The target was a bacterial thioredoxin-dependent peroxiredoxin.

Target sequence: MARGTRGIGAGDTAPDFTLPDQSGNRVRLRDRLGERVVVLYFYPKDDTPGCTAEACAFRDSHEVFAEAGAEVIGISSDSVDRHAAFAGRHELPFTLLSDKGGAVRKDYGVPSVLGLLPGRVTYVIDRQGTVRHVFNSMTVIDKHVKEALSVVRDLAAVED

Starting minibinder sequence: MSIKEIFFMFVKMLEEYAKEHGKEEGMEYVKKAMKEYFKDEEDKELLEQFEILLEEYYYYYFDQ

A model of the two together, with the target as the first chain:
């Protein structure tokens, strides 16, 4: 199967991983899925204008995601310390994971943009570990948040 | 020309112009050139995407 060339899509099982968060704590995806739907978003690098805008947009919707039963998790190849500074500067209330070397990005098949940048892709992963939504856009920042929230609300409505 | 080749043309333009005039003037210069290149109404969305992508590229590789 050549799935690695096309990346993870809706209907696929989300690859599991364990990575450190901005406080140095180890976070395993499957442990978080036991309690909540996870909105997992990959982004190129802390502190760029687009990545800052995206993180702030997710921050501004943080309570709405939580009320709908979802946890937001951001992931890039920045260090734990760089994530801590980024989260502190922007008062980000959600988890940022350090994927040094990009192994998790590769497991998800997150494409590069023009061969130049790591991609910007948001996944909504249900509590069973199934990907329910994928949105890939380097530039349409608000859609990453809006579409993820719509899917999370749809999932919450079905589950009671 | 492919979308990638067009984008690289603007990246090269930015790198060359910024050497003499600084980063802010280089960005302004290239954004103006992009507006000229994508002047038709049907290119408006692509222009906006290119401007955002140029900024992400620049800050990804050249952040302080």
């Amino acid at each position: 199967m050549a799935r690695g060339t096309r990346g993870i899509g809706a209907g696929d099982t989300a690859p599991d991983f364990t990575l450190p968060d901005q406080s140095g704590n180890r976070v395993r995806l499957r442990d978080r899925l036991g309690e909540r739907v996870v909105v997992l978003y990959f982004y190129p690098k802390d502190d760029t204008p687009g990545c800052t805008a995206e993180a702030c947009a997710f921050r501004d919707s943080h309570e709405v995601f939580a009320e709908a039963g979802a946890e937001v998790i951001g992931i890039s190849s920045d260090s734990v310390d760089r994530h801590a500074a980024f989260a502190g500067r922007h008062e980000l209330p959600f988890t940022l994971l350090s994927d040094k070397g990009g192994a998790v990005r590769k497991d998800y098949g997150v494409p590069s943009v023009l061969g130049l940048l790591p991609g910007r892709v948001t996944y909504v992963i249900d509590r069973q570990g199934t990907v329910r939504h994928v949105f890939n856009s380097m530039t349409v920042i608000d859609k990453h948040v809006k579409e993820a929230l719509s899917v999370v609300r749809d999932l919450a409505a079905v589950e009671d | 020309m492919s979308i990638k080749e067009i984008f690289f043309m603007f990246v090269k333009m930015l790198e060359e112009y910024a050497k003499e005039h600084g980063k802010e003037e280089g960005m302004e210069y290239v954004k103006k050139a992009m507006k000229e290149y994508f002047k038709d109404e049907e290119d408006k969305e692509l222009l906006e995407q290119f401007e955002i992508l140029l900024e992400e590229y620049y800050y990804y590789y050249f952040d302080q």

The structures and all effects on binding described here came from a model's predictions, not from measurements.

The first step, F7N+E55I+E56L, underperformed the starting design in silico. It removed an aromatic ring from the binder's first helix and exchanged two acids on its third helix for hydrophobic residues. The model could not place either sequence reliably on the target, so contacts offered no explanation. The starting design remained the parent, the design on which the next replacements were made.

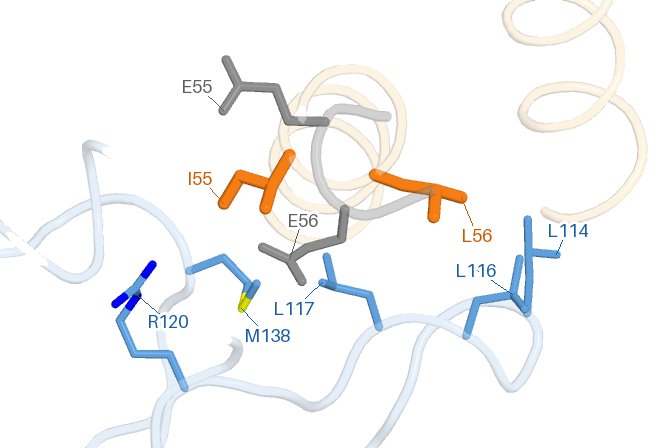
E56L and E55I near the target's Leu114, Leu116, Leu117, Arg120 and Met138, with the old binder laid onto the new pose (old side chains gray, new ones orange, target residues blue). Each close-up shows one of several predicted models, with close polar atoms joined by dashes; the text counts only contacts that most of the models share.

E28K+I52F+E55T scored above the parent and took its place. The binder now had a well-defined position, with its Phe52 resting against the target's Gly50, Met138, Thr139 and Ile141 and its Thr55 against the target's Pro49. Lys28, on the binder's second helix, made no lasting contact. A broad ring plausibly covered this largely nonpolar patch better than isoleucine, and threonine may have suited the proline better than a charged glutamate, though their contributions could not be separated.

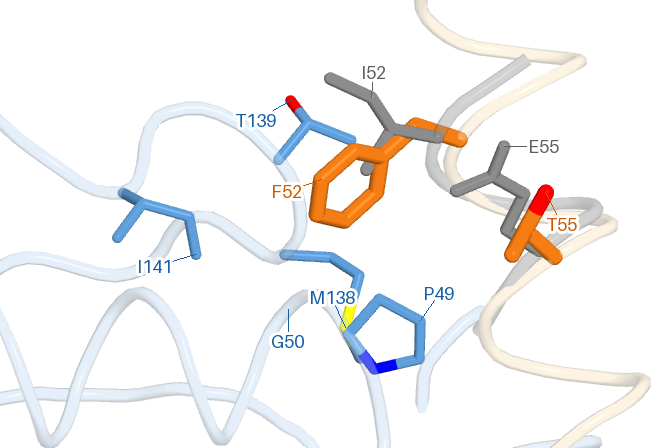
I52F and E55T with the target's Pro49, Gly50, Met138, Thr139 and Ile141.

With F8L+Y60N+Q64E, the design was far less likely to bind, by the model, and its placement became uncertain. In the parent, binder Tyr60 had lain against the target's Pro44, Lys45, Leu117 and Pro118 and formed a backbone hydrogen bond to Lys45. Binder Phe8 had met target Leu116, while the terminal Gln64 only grazed target Lys45 and Arg82. Asparagine is too small and polar to cover what the tyrosine ring covered, making Y60N the likeliest cause.

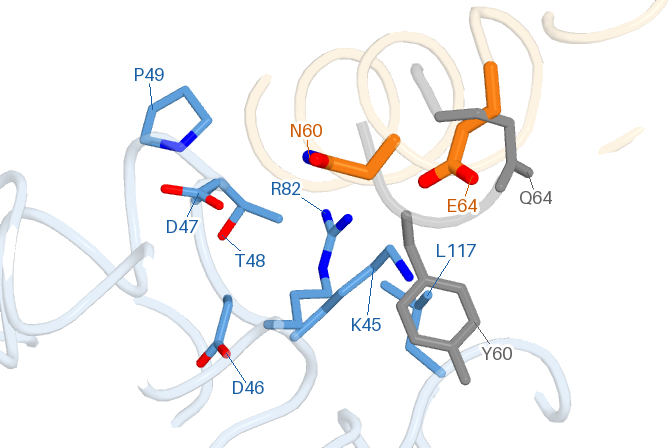
Y60N and Q64E near the target's Lys45, Thr48, Pro49, Arg82 and Leu117.

K4E+F8Q+G26A scored about level with the parent, which was kept. Binder residue 4 leaned on target Leu114 as either lysine or glutamate, suggesting that the carbon stem mattered more there than the charge. Binder Gln8 traded the phenylalanine's nonpolar contact with target Leu116 for a hydrogen bond to the backbone of target Leu114, apparently an even exchange. Binder residue 26, in the second helix, stayed out of the interface.

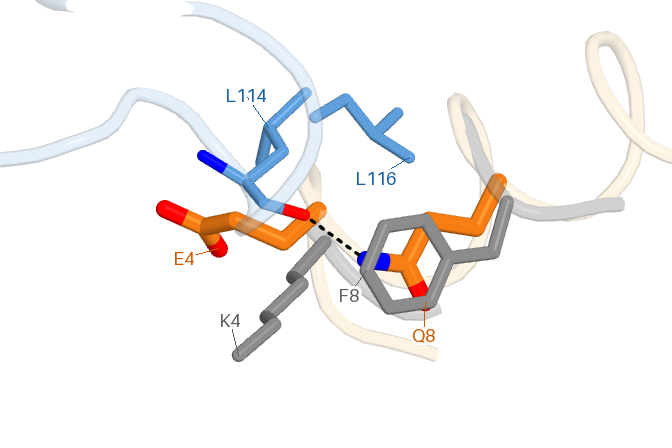
F8Q and K4E beside the target's Leu114 and Leu116.

The variant K4R+F7S+F52H underperformed by a wide margin in silico and had no dependable pose. On the binder, Lys4 had touched target Leu114, Phe7 had covered target Leu114 and Leu116, and Phe52 had occupied the patch around target Met138 and Ile141. Serine offers little surface to two leucines, and histidine is smaller and more polar than phenylalanine, so both hydrophobic contact areas probably suffered.

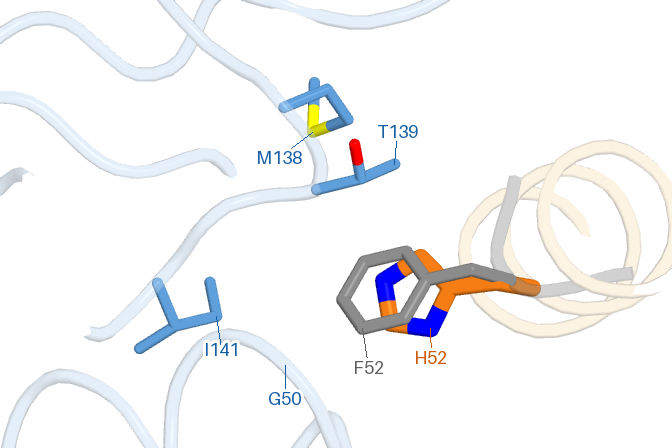
F52H with the target's Gly50, Met138, Thr139 and Ile141.

V11A+K31L+F52Y scored below the parent, and the model no longer settled on a placement. Binder Val11 had only brushed target Leu116, and binder Lys31 had made no regular contact. That left binder residue 52 as the main suspect: tyrosine keeps the ring but adds a hydroxyl, which may have lacked room or a hydrogen-bond partner near the target's Met138 and Ile141.

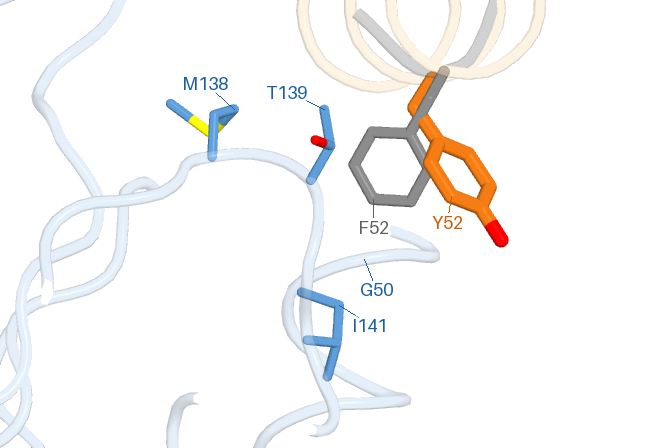
F52Y against the target's Gly50, Met138, Thr139 and Ile141.

Next, I3K+F8Q+L53I outperformed the parent in silico and was carried forward. On the binder's third helix, Leu53 had contacted target Met138, whereas Ile53 met target Leu114 and Thr139. On its first helix, Lys3 lightly touched target Leu114, where Ile3 had made no stable contact, and Gln8 skimmed target Leu114 and Leu116. Since F8Q had been part of a neutral step, the gain may have come from the other two replacements, perhaps from isoleucine's branching fitting between two target loops.

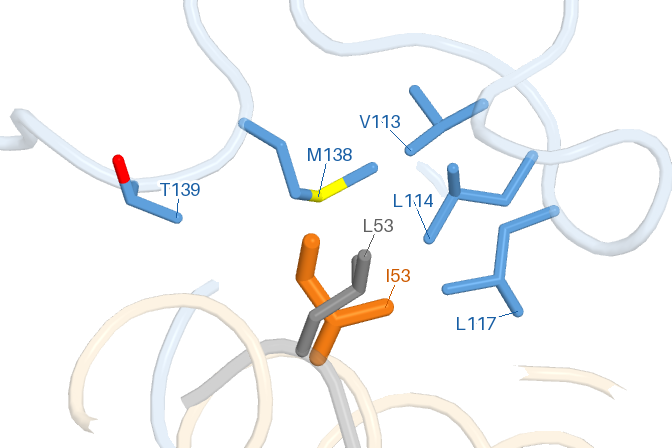
L53I among the target's Val113, Leu114, Leu117, Met138 and Thr139.

F52Y+T55V+E56Q+D63L scored far below the new parent, leaving the pose unresolved. The parent's Glu56 had hydrogen-bonded to target Thr48 and the backbone of target Gly50 and formed a salt bridge with target Arg120. Its Asp63 had paired with target Arg82. Neither glutamine nor leucine can form a salt bridge, a plausible source of the loss. The contacts of binder Phe52 with its patch and binder Thr55 with target Pro49 were altered at the same time.

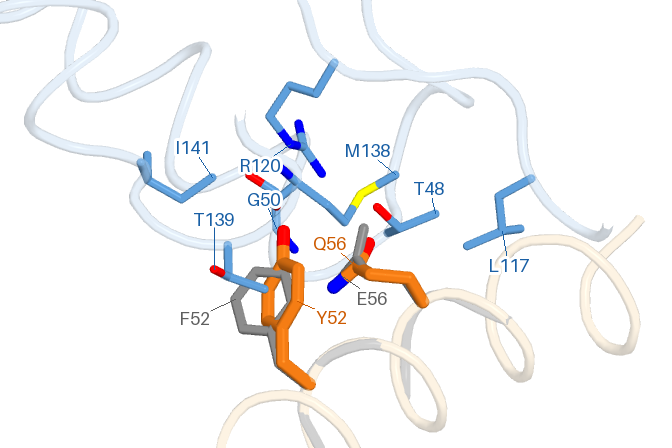
F52Y and E56Q near the target's Thr48, Gly50, Arg120, Met138 and Ile141, with the variant laid onto the earlier design's pose.

Y57L+Y61I made the design much less likely to bind, by the model, although it still had a defined pose. Binder Leu57 kept the tyrosine's contact with target Leu116 and added target Leu117. Binder Ile61, however, lost Tyr61's hydrogen bond to the backbone of target Leu116 and made no lasting contact instead. Elsewhere, binder Phe52 and Glu56 settled against target Gly50, while binder Phe7, Phe52 and Ile53 lost touch with target Leu116, Met138 and Leu114, respectively. The tyrosines may therefore have helped to set the angle of the whole binder.

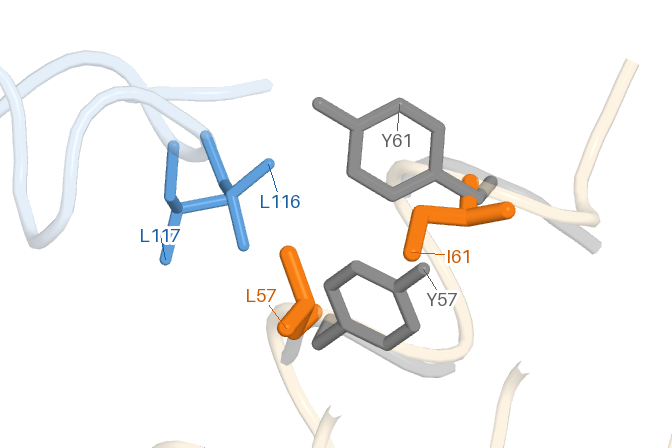
Y57L and Y61I beside the target's Leu116 and Leu117.

The combination V11A+K35R+Q49E+E51L scored above the parent and replaced it. The replaced binder positions changed little in their contacts: residue 11 still grazed target Leu116, residue 49 still grazed target Thr139, and residues 35 and 51 stayed clear. Nearby, binder Gln8 gained a hydrogen bond to the backbone of target Leu114, and binder Tyr61 came to rest against target Leu116. The benefit seemed indirect, possibly a closer seating against that loop.

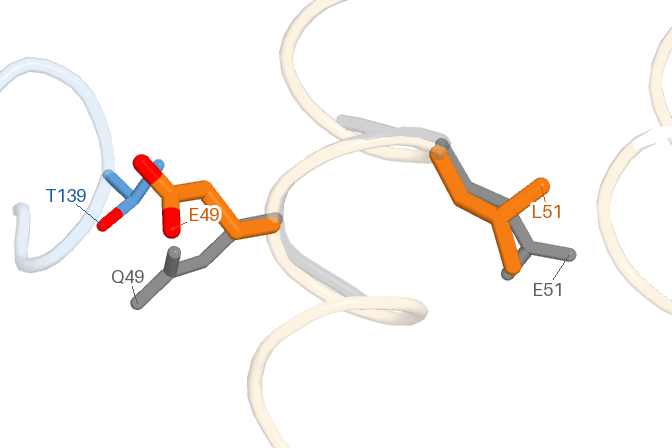
Q49E and E51L near the target's Thr139.

K4E+F52M+T55E+E56A fell far below the parent in silico, with no trustworthy placement. Binder Ala56 could make none of the glutamate's side-chain bonds to target Thr48, Gly50 and Arg120. Flexible methionine replaced the binder's ring at target Met138, Thr139 and Ile141, and a charge returned to binder position 55, which had faced target Pro49. Because K4E, next to target Leu114, had been tolerated in an earlier combination, the third-helix replacements were the likelier causes.

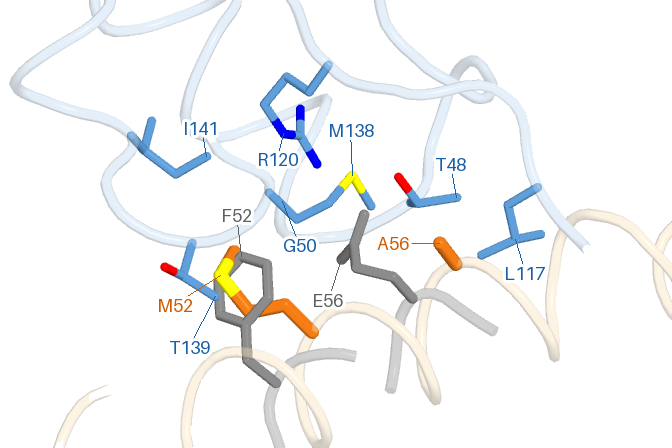
F52M and E56A with the target's Thr48, Gly50, Arg120, Met138, Thr139 and Ile141.

By the model, K4F+Y59R+Y61F was also far less likely to bind, and its position was uncertain. Binder Tyr59 had covered target Thr48 and Pro49, and arginine is probably a poor substitute for an aromatic face against proline. Binder Tyr61 had both lain against target Leu116 and hydrogen-bonded to its backbone, but phenylalanine lacks the hydroxyl for such a bond. Binder Phe4 added bulk where lysine had met target Leu114. Any of the three could have contributed.

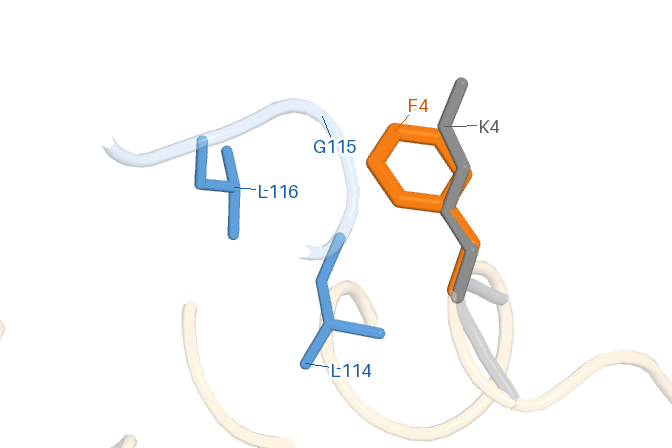
K4F near the target's Leu114, Gly115 and Leu116, with the variant laid onto the earlier design's pose.

F7V+F52L+Y59E underperformed the parent heavily in silico and could not be placed with confidence. It removed aromatic rings from binder Phe7 at target Leu114 and Leu116, from binder Phe52 at target Met138, Thr139 and Ile141, and from binder Tyr59 at target Thr48 and Pro49. Valine and leucine are still hydrophobic but smaller, and glutamate is charged, so a loss of nonpolar coverage was a reasonable explanation.

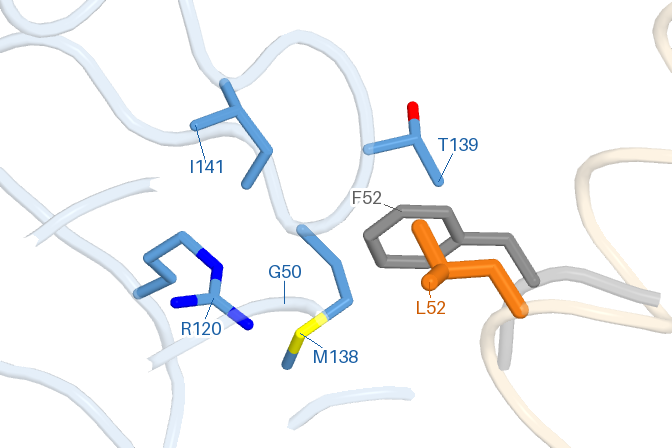
F52L with the target's Gly50, Arg120, Met138, Thr139 and Ile141.

D43N+F62Y outperformed the parent in silico and became the new one. Neither binder position, 43 in a loop or 62 on the third helix, touched the target consistently before or after. The step removed a negative charge and made a ring more polar, but the contacts did not explain the gain.

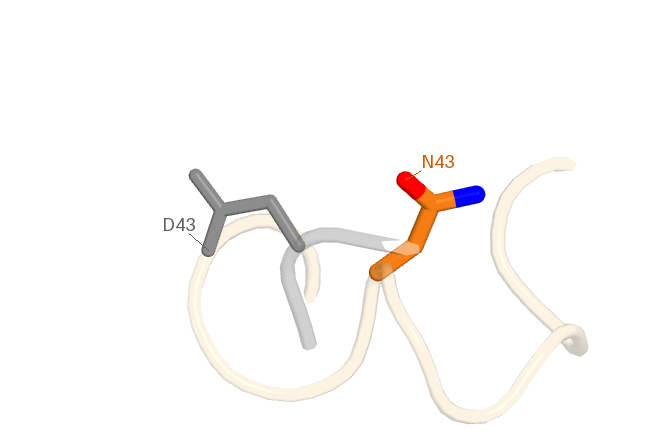
D43N on the binder, with no target residue close enough to be drawn.

After F52L+E56Q+D63L, the design scored far below the parent and lacked a reliable pose. Binder Asp63 had by now been only a glancing neighbor of target Lys45, so it probably mattered least. The likelier losses were the binder's ring at target Met138, Thr139 and Ile141 and the charge with which binder Glu56 had paired with target Arg120.

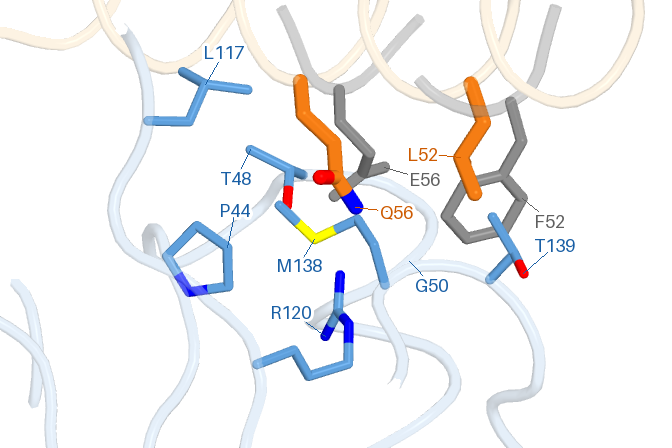
E56Q and F52L near the target's Thr48, Gly50, Arg120, Met138 and Thr139.

F52I+E56Q was much less likely to bind than the parent, by the model, but stayed in a defined position. Binder Ile52 reached only target Thr139, losing Met138 and Ile141. Binder Gln56 lay against target Pro44 and Leu117 and hydrogen-bonded to target Thr48 and Arg120, yet the salt bridge and the bond to the backbone of target Gly50 were gone. Binder Thr55 also left target Pro49, while binder Ile53 picked up target Val113. Similar chemistry apparently did not make up for the missing ring and charge, though their shares of the loss were unknown.

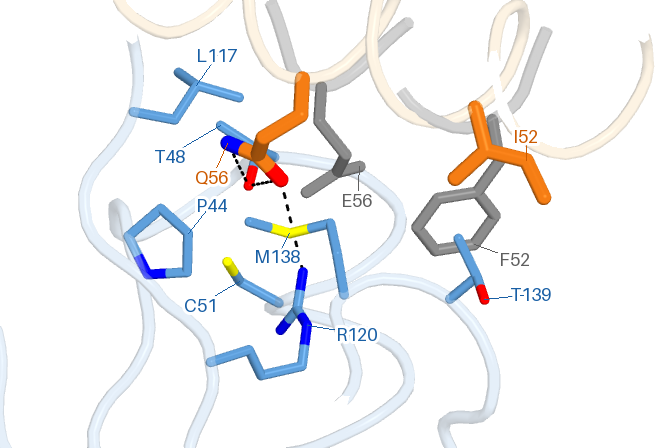
E56Q and F52I with the target's Pro44, Thr48, Leu117, Arg120, Met138 and Thr139.

The replacements F7Q+I53L+Y59R put the design far below the parent in silico, without a settled placement. Polar side chains took over from binder Phe7 at target Leu114 and Leu116 and from binder Tyr59 at target Thr48 and Pro49. Binder Ile53, which had met target Leu114 and Thr139, reverted to leucine. An earlier parent had held its pose with Leu53, so the lost rings seemed the more probable cause.

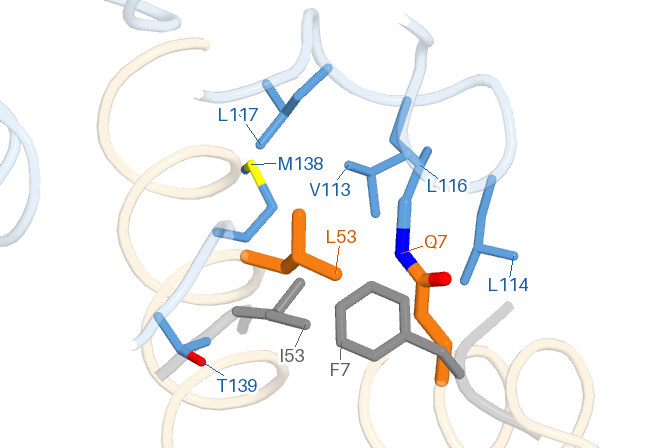
I53L and F7Q near the target's Val113, Leu114, Leu116, Met138 and Thr139.

E15D+A18I+D63G scored above the parent and was adopted. Binder residues 15 and 18, on the first helix, stayed off the target, and binder Gly63 gave up the aspartate's faint contact with target Lys45. The contacts did not account for the improvement, but the acid at the binder's tail was evidently dispensable in this design.

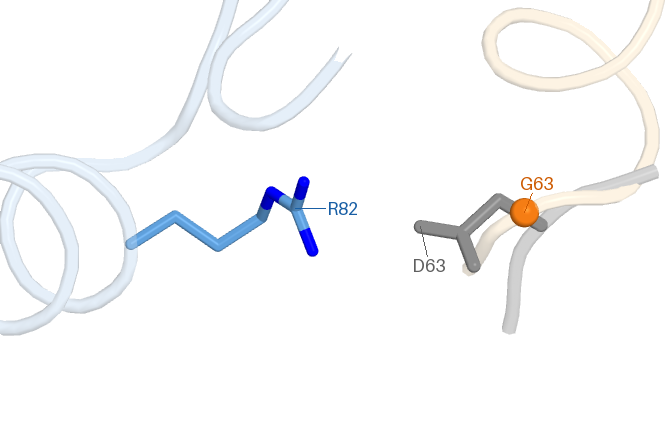
D63G near the target's Arg82.

That design was the best overall, far outperforming the start in silico with a confidently predicted interface. It carried E28K+I52F+E55T, I3K+F8Q+L53I, V11A+K35R+Q49E+E51L, D43N+F62Y and E15D+A18I+D63G.

Final sequence: MSKKEIFQMFAKMLDEYIKEHGKEEGMKYVKKAMREYFKDEENKELLEEFLFILTEYYYYYYGQ

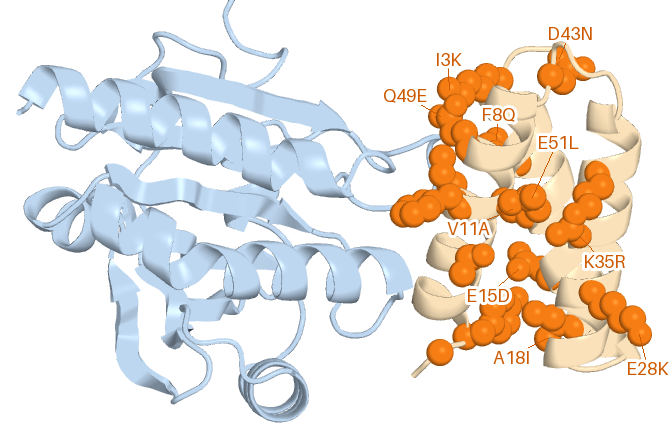
The whole final complex, with the target pale blue, the binder pale orange and the side chains that differ from the start as orange spheres.

The predictions favored a binder whose third helix presented aromatic rings around a key acid. That acid, Glu56, bonded to the target's Thr48, Gly50 backbone and Arg120. Beside it, the model preferred phenylalanine at binder position 52 for target Met138, Thr139 and Ile141, and isoleucine at 53 for target Val113, Leu114, Met138 and Thr139. Small, uncharged binder Thr55 and aromatic Tyr59 covered target Pro49, with Tyr59 also reaching Thr48. Binder Tyr60 spanned target Pro44, Lys45, Leu117 and Pro118, binder Tyr57 met target Leu116, and binder Tyr61 hydrogen-bonded to that leucine's backbone.

On the binder's first helix, the predictions favored Phe7 across the target's Leu114 and Leu116. It was supported by binder Lys3 and Lys4, resting on target Leu114, and by binder Gln8, which bonded to the backbone there.

The changes to avoid, by the model, were removing the charge at binder position 56, exchanging Phe52 even for tyrosine or an aliphatic residue, giving up the rings at 7, 59 and 60, and losing the hydroxyl at 61. Every replacement was made alongside others, so these preferences were inferences from combined changes.